Residue swaps in a nanobody against a DUF86 domain-containing protein

The target is a DUF86 domain-containing protein from Cyanophyceae.

Target sequence: MLPREPDYLEDMLEAAKLAQYFVNGIDWETFAQDLMRQAAVMRQFTIIGEAARRISPETQGLLTNIPWRKIIGMRNRLTHEYDDLDIQVVWDTVQIALPGLVNTLETILAEVNGEF

Starting nanobody, numbered sequentially along the chain: EVQLVESGGGLVQPGGSLRLSCAASGRSIRNYTLAWYRQAPGKGRELVAGITVLRRAKYADSVKGRFTISRDNAKNTLYLQMNSLRPEDTAVYYCAARESQINTDEPKERTPFDYWGQGTLVTVSS

Predicted structure:
């Protein structure tokens, strides 16, 4: 509904791609020991969640392939429960969830920006 | 599967306004890209305005600033508000729909509009 919502979707896509870039070619053992890389990835998760939170419930209901509750929930955990966060979950999110999210966001934005 | 019926056409003087409606039935328009096309006598069909499932609208240059496309998913209806009408806007106006790929896992090449109304005539004349 809001005119800024395509911009927020683009922010989510850019941050998701950056998170993937930060771990490209990196194995779990390297990631688990690299506190700087961990922080960089978690920052991108926060950006994704902030942008997702700004998207209206109506638009979220139209975009059924985006896991809104998981995305916003991750941002909330990173903000409030940092010490309890399992870094394995961060790693698994990048490896398992982000490729699907990137593909979904690219599909949405192609439709929204495409010609009639 | 979706049926489209236009209404609201008629005779109007230059400078006047009309609001076209396109009532959809059979399926919800929620997942459809929607558009208005028009065809003047002896001419090809041209895009007037389109609106996506996220309500991003685009307009032909000839109608920008004068026409407003909108959709109401709850009423299953597409609208075209036409202001400052000119004689060159005289045409049969068609509502068109195509399924959005916004929620597909494997997007395909863009398809043409598959569903069309029968049209409503707009005449702008003194």
């Amino acid at each position: 509904m809001l005119p800024r919502e395509p911009d927020y979707l683009e922010d989510m896509l850019e941050a998701a791609k950056l998170a993937q870039y930060f771990v490209n070619g990196i194995d779990w053992e390297t990631f688990a020991q690299d506190l700087m890389r961990q922080a960089a990835v978690m920052r991108q998760f926060t950006i994704i969640g902030e942008a997702a939170r700004r998207i209206s419930p109506e638009t979220q209901g139209l975009l059924t392939n985006i896991p809104w509750r998981k995305i916003i929930g991750m941002r909330n955990r990173l903000t409030h429960e940092y010490d309890d966060l399992d870094i394995q979950v961060v790693w698994d999110t990048v490896q398992i969830a982000l490729p699907g999210l990137v593909n979904t966001l690219e599909t949405i934005l192609a439709e929204v920006n495409g010609e009639f | 599967e979706v049926q489209l019926v236009e209404s609201g056409g008629g005779l109007v003087q230059p400078g006047g306004s009309l609001r076209l409606s396109c009532a959809a039935s059979g399926r919800s328009i929620r997942n459809y890209t929607l558009a208005w096309y028009r065809q003047a006598p002896g001419k090809g069909r041209e895009l007037v305005a389109g609106i996506t499932v996220l309500r991003r609208a685009k307009y032909a240059d000839s109608v920008k600033g004068r026409f407003t496309i909108s959709r109401d998913n709850a009423k299953n209806t597409l609208y075209l508000q036409m202001n400052s009408l000119r004689p060159e806007d005289t045409a049969v106006y068609y509502c068109a729909a195509r399924e959005s790929q916004i929620n597909t896992d494997e997007p395909k090449e863009r398809t043409p509009f598959d569903y069309w109304g029968q049209g409503t005539l707009v005449t702008v004349s003194s």

All structures and outcomes here come from computed predictions, not from measurements.

Round 1 applies K58R/I102V to the starting nanobody. K58 in CDR2 hydrogen-bonds to the target backbone at N113 and G114 and rests on F116, while I102 in CDR3 lies against target L63, I108 and E111. Predicted binding is essentially unchanged, and the start remains the parent sequence. Both new residues keep these contacts, consistent with their similar chemistry.

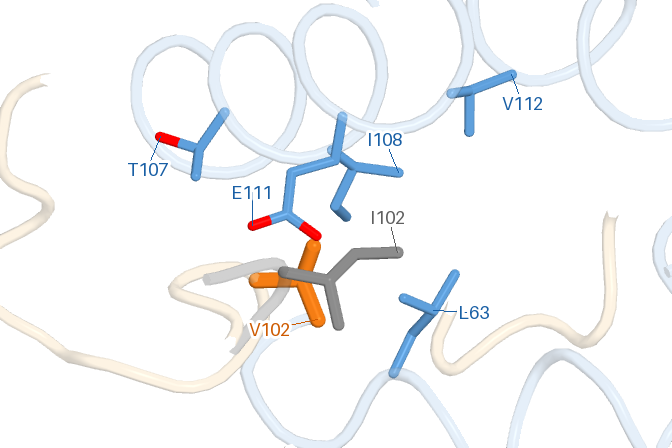
Binder I102V, with the old side chain gray and the new one orange, beside target L63, I108 and E111 in blue. Only one of the repeated predictions is pictured each time, with dashes for its possible hydrogen bonds; only those that persist from model to model count as bonds in the text.

Round 2 makes the CDR3 swap S100N, replacing a serine that hydrogen-bonds to target E111. The modelled interaction gets weaker, so serine stays. The variant cannot be placed reliably on the target; the larger amide may fit poorly where a short hydroxyl suffices.

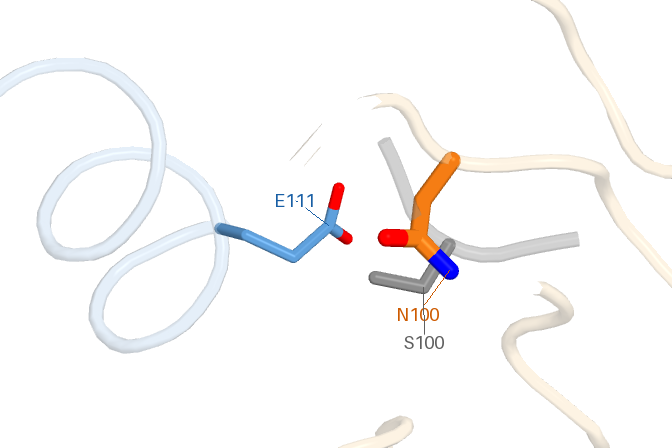
Binder S100N beside target E111.

Round 3 tests R30I/T52G/I102V. R30 in CDR1 touches target L62, T52 in CDR2 touches target F116, and I102 meets target L63, I108 and E111. The combination is predicted to improve binding and becomes the parent sequence. I30 retains L62, G52 only grazes F116, and V102 retains I108 and E111, while binder K58 loses its bond to target N113. Isoleucine may suit the nonpolar leucine better than arginine does, but no swap can be credited alone.

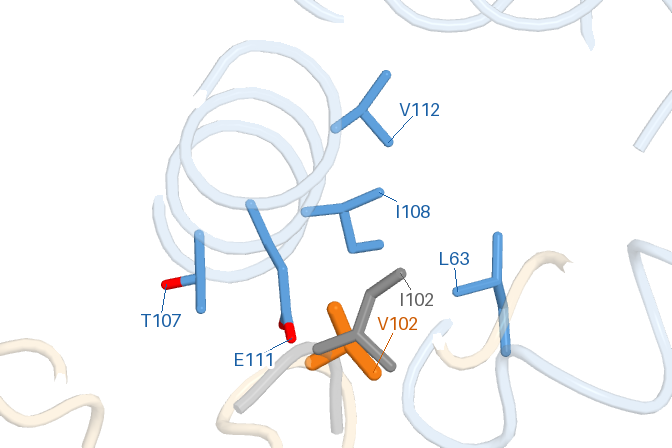
Binder I102V with target L63, I108 and E111.

Round 4 introduces S100D/P107A/R110S in CDR3. S100 bonds to target E111, P107 brushes target T107, and R110 bonds to the target backbone at E115. By the model, this variant is far less likely to bind, and it is dropped. No dependable arrangement emerges. Repulsion between D100 and target E111 is plausible, although the other swaps may contribute.

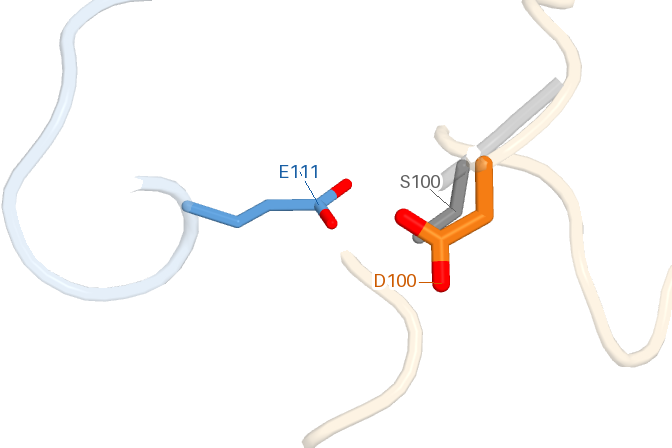
Binder S100D near target E111, with the variant overlaid on the parent's pose.

Round 5 tries T111P at a CDR3 position with no consistent target contact. Predicted binding stays about level, and the parent sequence stands. Proline makes no consistent contact either, which may explain the tolerance. Binder L54 shifts from target M1 and L62 toward P6, T59 and V112.

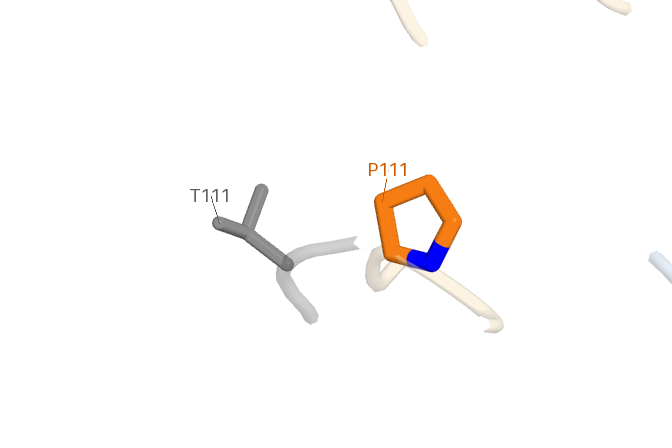
Binder T111P, with no target residue close enough to draw.

Round 6 tests I30D/L54F. I30 leans on target L62, while L54 in CDR2 contacts target M1, L62 and L63 and shares a backbone hydrogen bond with M1. The modelled interaction gets much weaker, and neither swap is kept. The variant's placement is uncertain. A charge against leucine, a bulky ring in limited space, or both could be responsible.

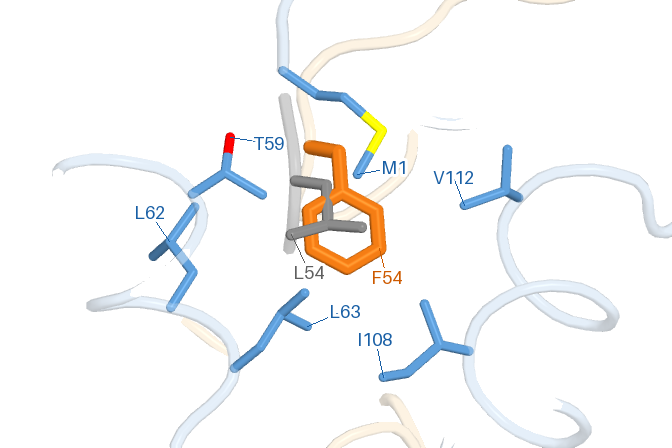
Binder L54F among target M1, L62, L63 and V112.

In round 7, the swaps are K58H/S100N/V102D. On the target, K58 engages G114 and F116, S100 bonds to E111, and V102 sits against I108 and E111. The set is predicted to impair binding severely and is discarded. No reliable complex results. S100N is already unfavorable alone, and D102 probably adds a cost by putting negative charge beside a nonpolar residue and a glutamate.

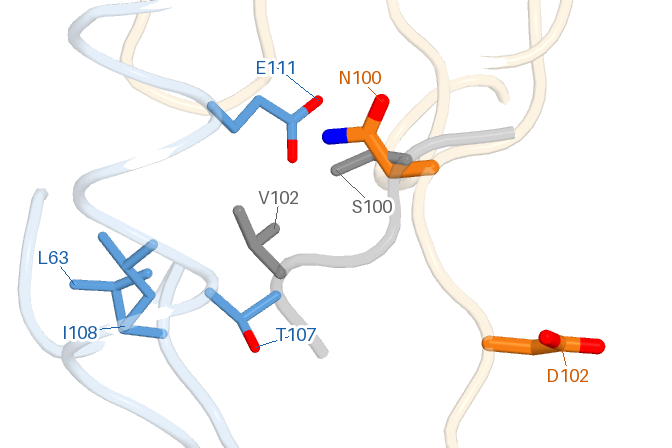
Binder V102D and S100N overlaid on the parent's pose near target L63, I108 and E111.

Round 8 makes R56Y/Q101R. R56 in CDR2 rests on target V112, and Q101 in CDR3 skims target T107 and E111. The model rates this variant less likely to bind, leaving the parent sequence in place. Y56 touches target M1 and V112, while R101 brushes T107 and F116. Despite added packing elsewhere, binder L54, S100 and N103 lose hydrogen bonds to target M1, E111 and N65, respectively, which may account for the decline.

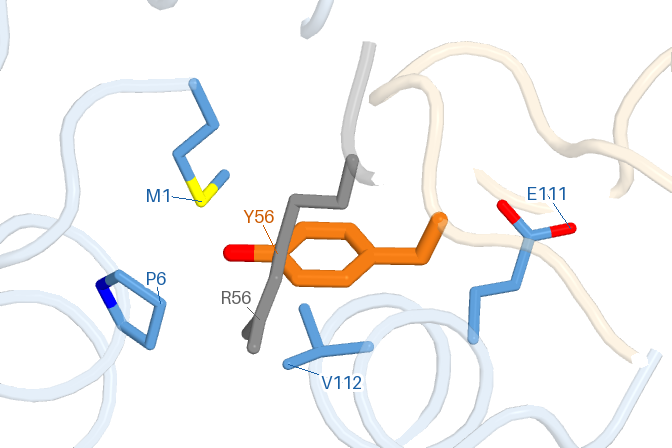
Binder R56Y beside target M1, P6 and V112.

Round 9 tests T104A in CDR3, where the threonine backbone bonds to target N65. The modelled interaction gets stronger, and A104 joins the parent sequence. Alanine preserves the backbone bond, while binder D105 loses its bond to N65. These contacts do not explain the gain.

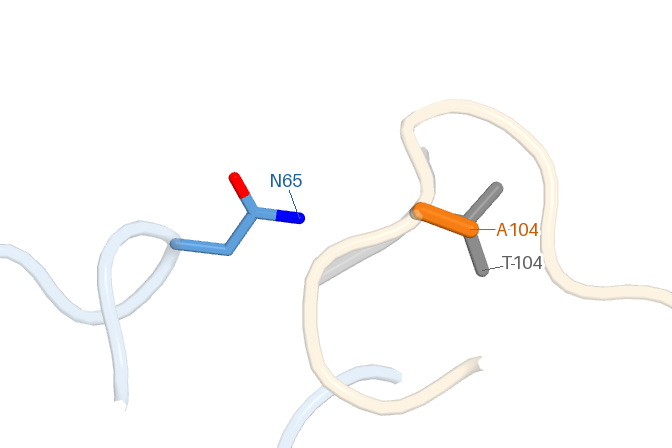
Binder T104A beside target N65.

Round 10 introduces L54D/F113L. L54 contacts target M1, L62 and L63, and F113 in CDR3 lies against target F116. Predicted binding weakens, so both swaps are set aside. D54 keeps M1 but loses the leucines, L113 has no lasting contact, and binder I30 and P107 lose their packing too. Reduced nonpolar contact is a likely cause.

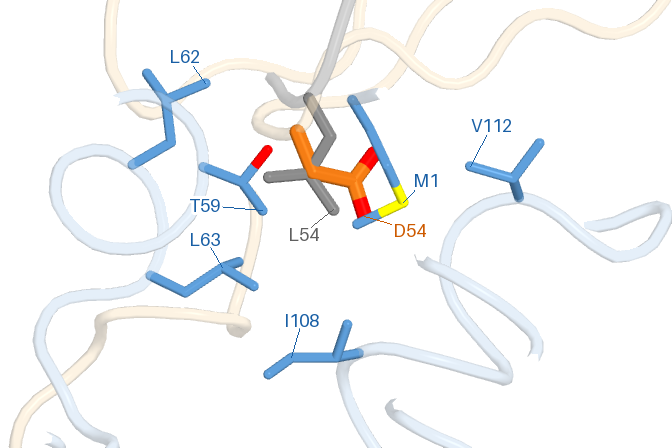
Binder L54D among target M1, L62 and L63.

Round 11 applies A104G/D105N in CDR3. The A104 backbone bonds to target N65, which D105 touches lightly. The pair is predicted to impair binding and is not retained. G104 now only grazes N65, N105 has no regular partner, and binder P107 stops packing against target T107. A looser loop could explain these losses.

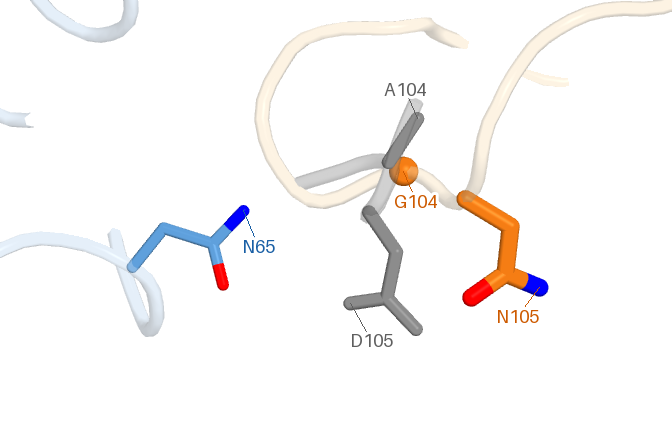
Binder A104G and D105N near target N65.

Round 12 isolates A104G, again replacing the alanine whose backbone bonds to target N65. The modelled interaction weakens, and alanine remains. The bond survives this time, so the contacts offer no explanation. Glycine's flexibility may make the bound loop shape costlier to adopt.

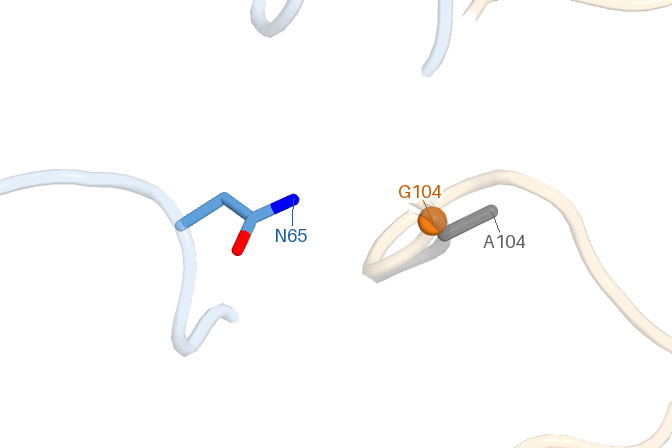
Binder A104G beside target N65.

Round 13 tests G50M/V102H. G50 in CDR2 lies just within reach of target F116, and V102 nestles against target L63, I108 and E111. Binding becomes much less likely by the model, and the parent sequence is unchanged. The variant has no trustworthy placement. Both swaps add bulk, so crowding at either site is possible.

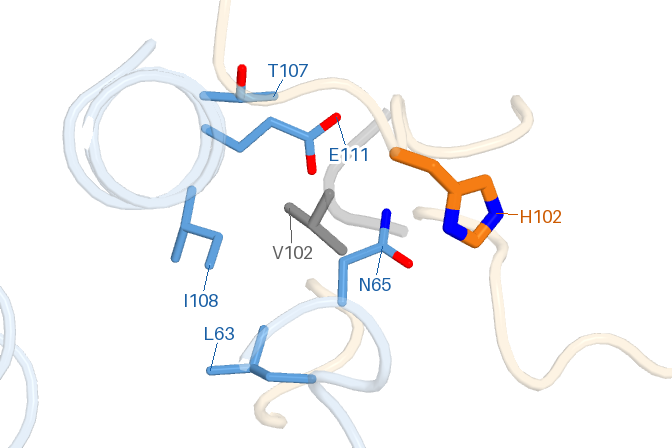
Binder V102H overlaid on the parent's pose near target L63, I108 and E111.

Round 14 makes N31R/D105P. N31 in CDR1 has no consistent partner, and D105 brushes target N65. Predicted binding improves, and both swaps carry forward. R31 lightly touches target G61 and L62, the P105 backbone bonds to the target's N103, and binder L54 shifts as in round 5. Proline may hold CDR3 in a shape that favors the new bond, though its effect is not separated from that of R31.

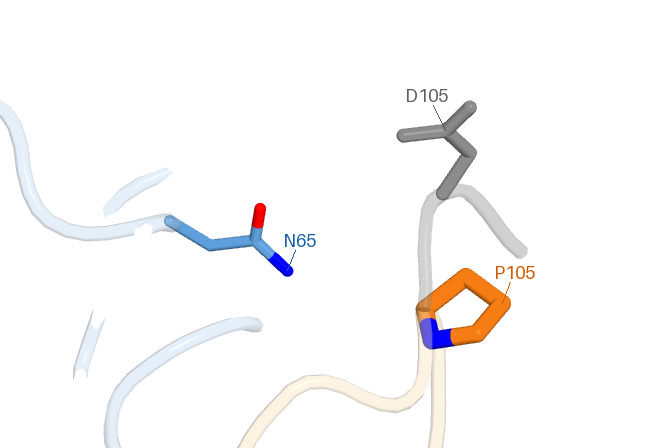
Binder D105P near target N65.

Round 15 tries I51V/E106D. I51 in CDR2 and E106 in CDR3 make marginal contact with target F116 and T107, respectively. The modelled interaction gets weaker, and the pair is dropped. V51 still grazes F116, but D106 disengages and binder P105 loses its bond to target N103. The shorter side chains may support the loops less well.

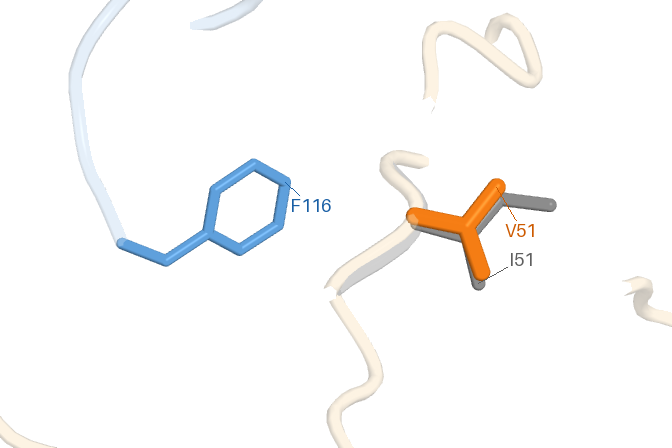
Binder I51V near target F116.

Round 16 introduces G50D/V102I/E106D. On the target, G50 skims F116, V102 meets L63, I108 and E111, and E106 skims T107. These swaps are predicted to impair binding greatly and are rejected. I102 keeps valine's partners, D106 disengages, and D50 presses against target E115 and F116. New contacts form around those two residues, while binder I30, T33 and K58 lose interactions with target L62, F116 and G114, respectively. Aspartate may displace the target's tail, but it is not tested alone.

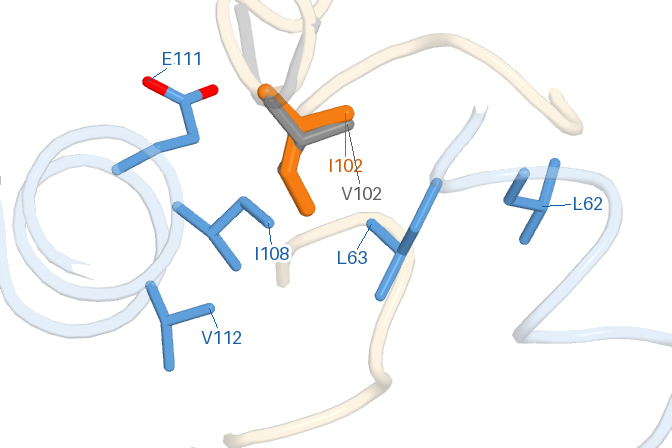
Binder V102I among target L63, I108 and E111.

Round 17 tests T33V/R110P. T33 in CDR1 hydrogen-bonds to target E111 and touches F116. R110 forms a salt bridge with target E111, lies along G114 to F116, and bonds to the E115 backbone. The variant is more likely to bind, by the model, and becomes the parent sequence. V33 keeps only F116, P110 just brushes E115, and binder R98 also loses its salt bridge to E111. The contacts do not explain the improvement, although valine may suit the aromatic ring and proline may stiffen CDR3.

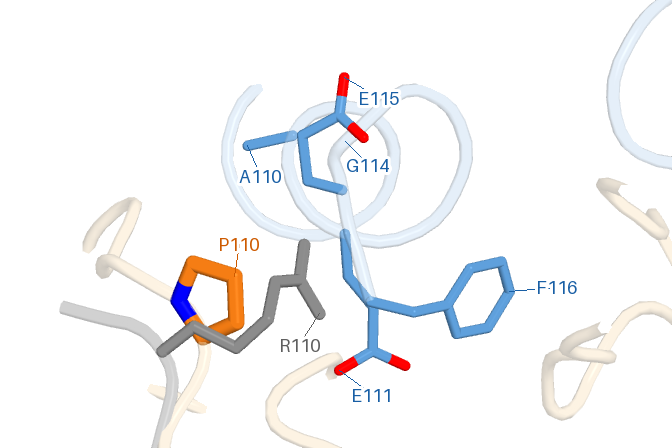
Binder R110P beside target E111, G114, E115 and F116.

The best design overall carries R30I/N31R/T33V/T52G/I102V/T104A/D105P/R110P. Its interface is confidently predicted, and its modelled interaction is far stronger than that of the start.

Final sequence: EVQLVESGGGLVQPGGSLRLSCAASGRSIIRYVLAWYRQAPGKGRELVAGIGVLRRAKYADSVKGRFTISRDNAKNTLYLQMNSLRPEDTAVYYCAARESQVNAPEPKEPTPFDYWGQGTLVTVSS

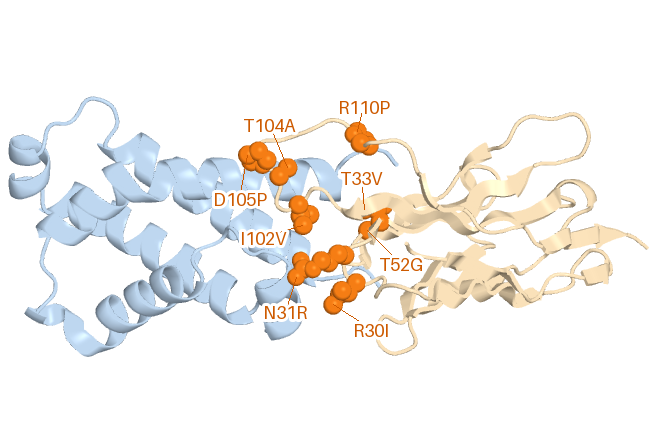
The whole final complex, with the target pale blue, the binder pale orange and side chains that differ from the start as orange spheres.

Against this target, the predictions favor compact nonpolar contacts supported by hydrogen bonds. Binder position 102 suits valine or isoleucine against target L63, I108 and E111, and position 54 suits leucine near target P6 and V112. Target F116 is met by binder V33, aromatic F113 and the long side chain of K58, which also bonds to the target backbone and appears replaceable by arginine. Small, polar S100 bonds to target E111, binder N103 bonds to target L62, T64 and N65, and positively charged R56 pairs with target D7. In CDR3, alanine is preferred at 104, and prolines at 105 and 110 each belong to a favorable pair of swaps.

The clearest swaps to avoid are S100N and A104G, each predicted to impair binding alone. Combined swaps also argue, less directly, against acidic residues at binder positions 30, 50, 54, 100 and 102, and against bulky replacements at 50, 54 and 102. Although the target site is rich in glutamate, a design can give up salt bridges to it and still improve in predicted binding.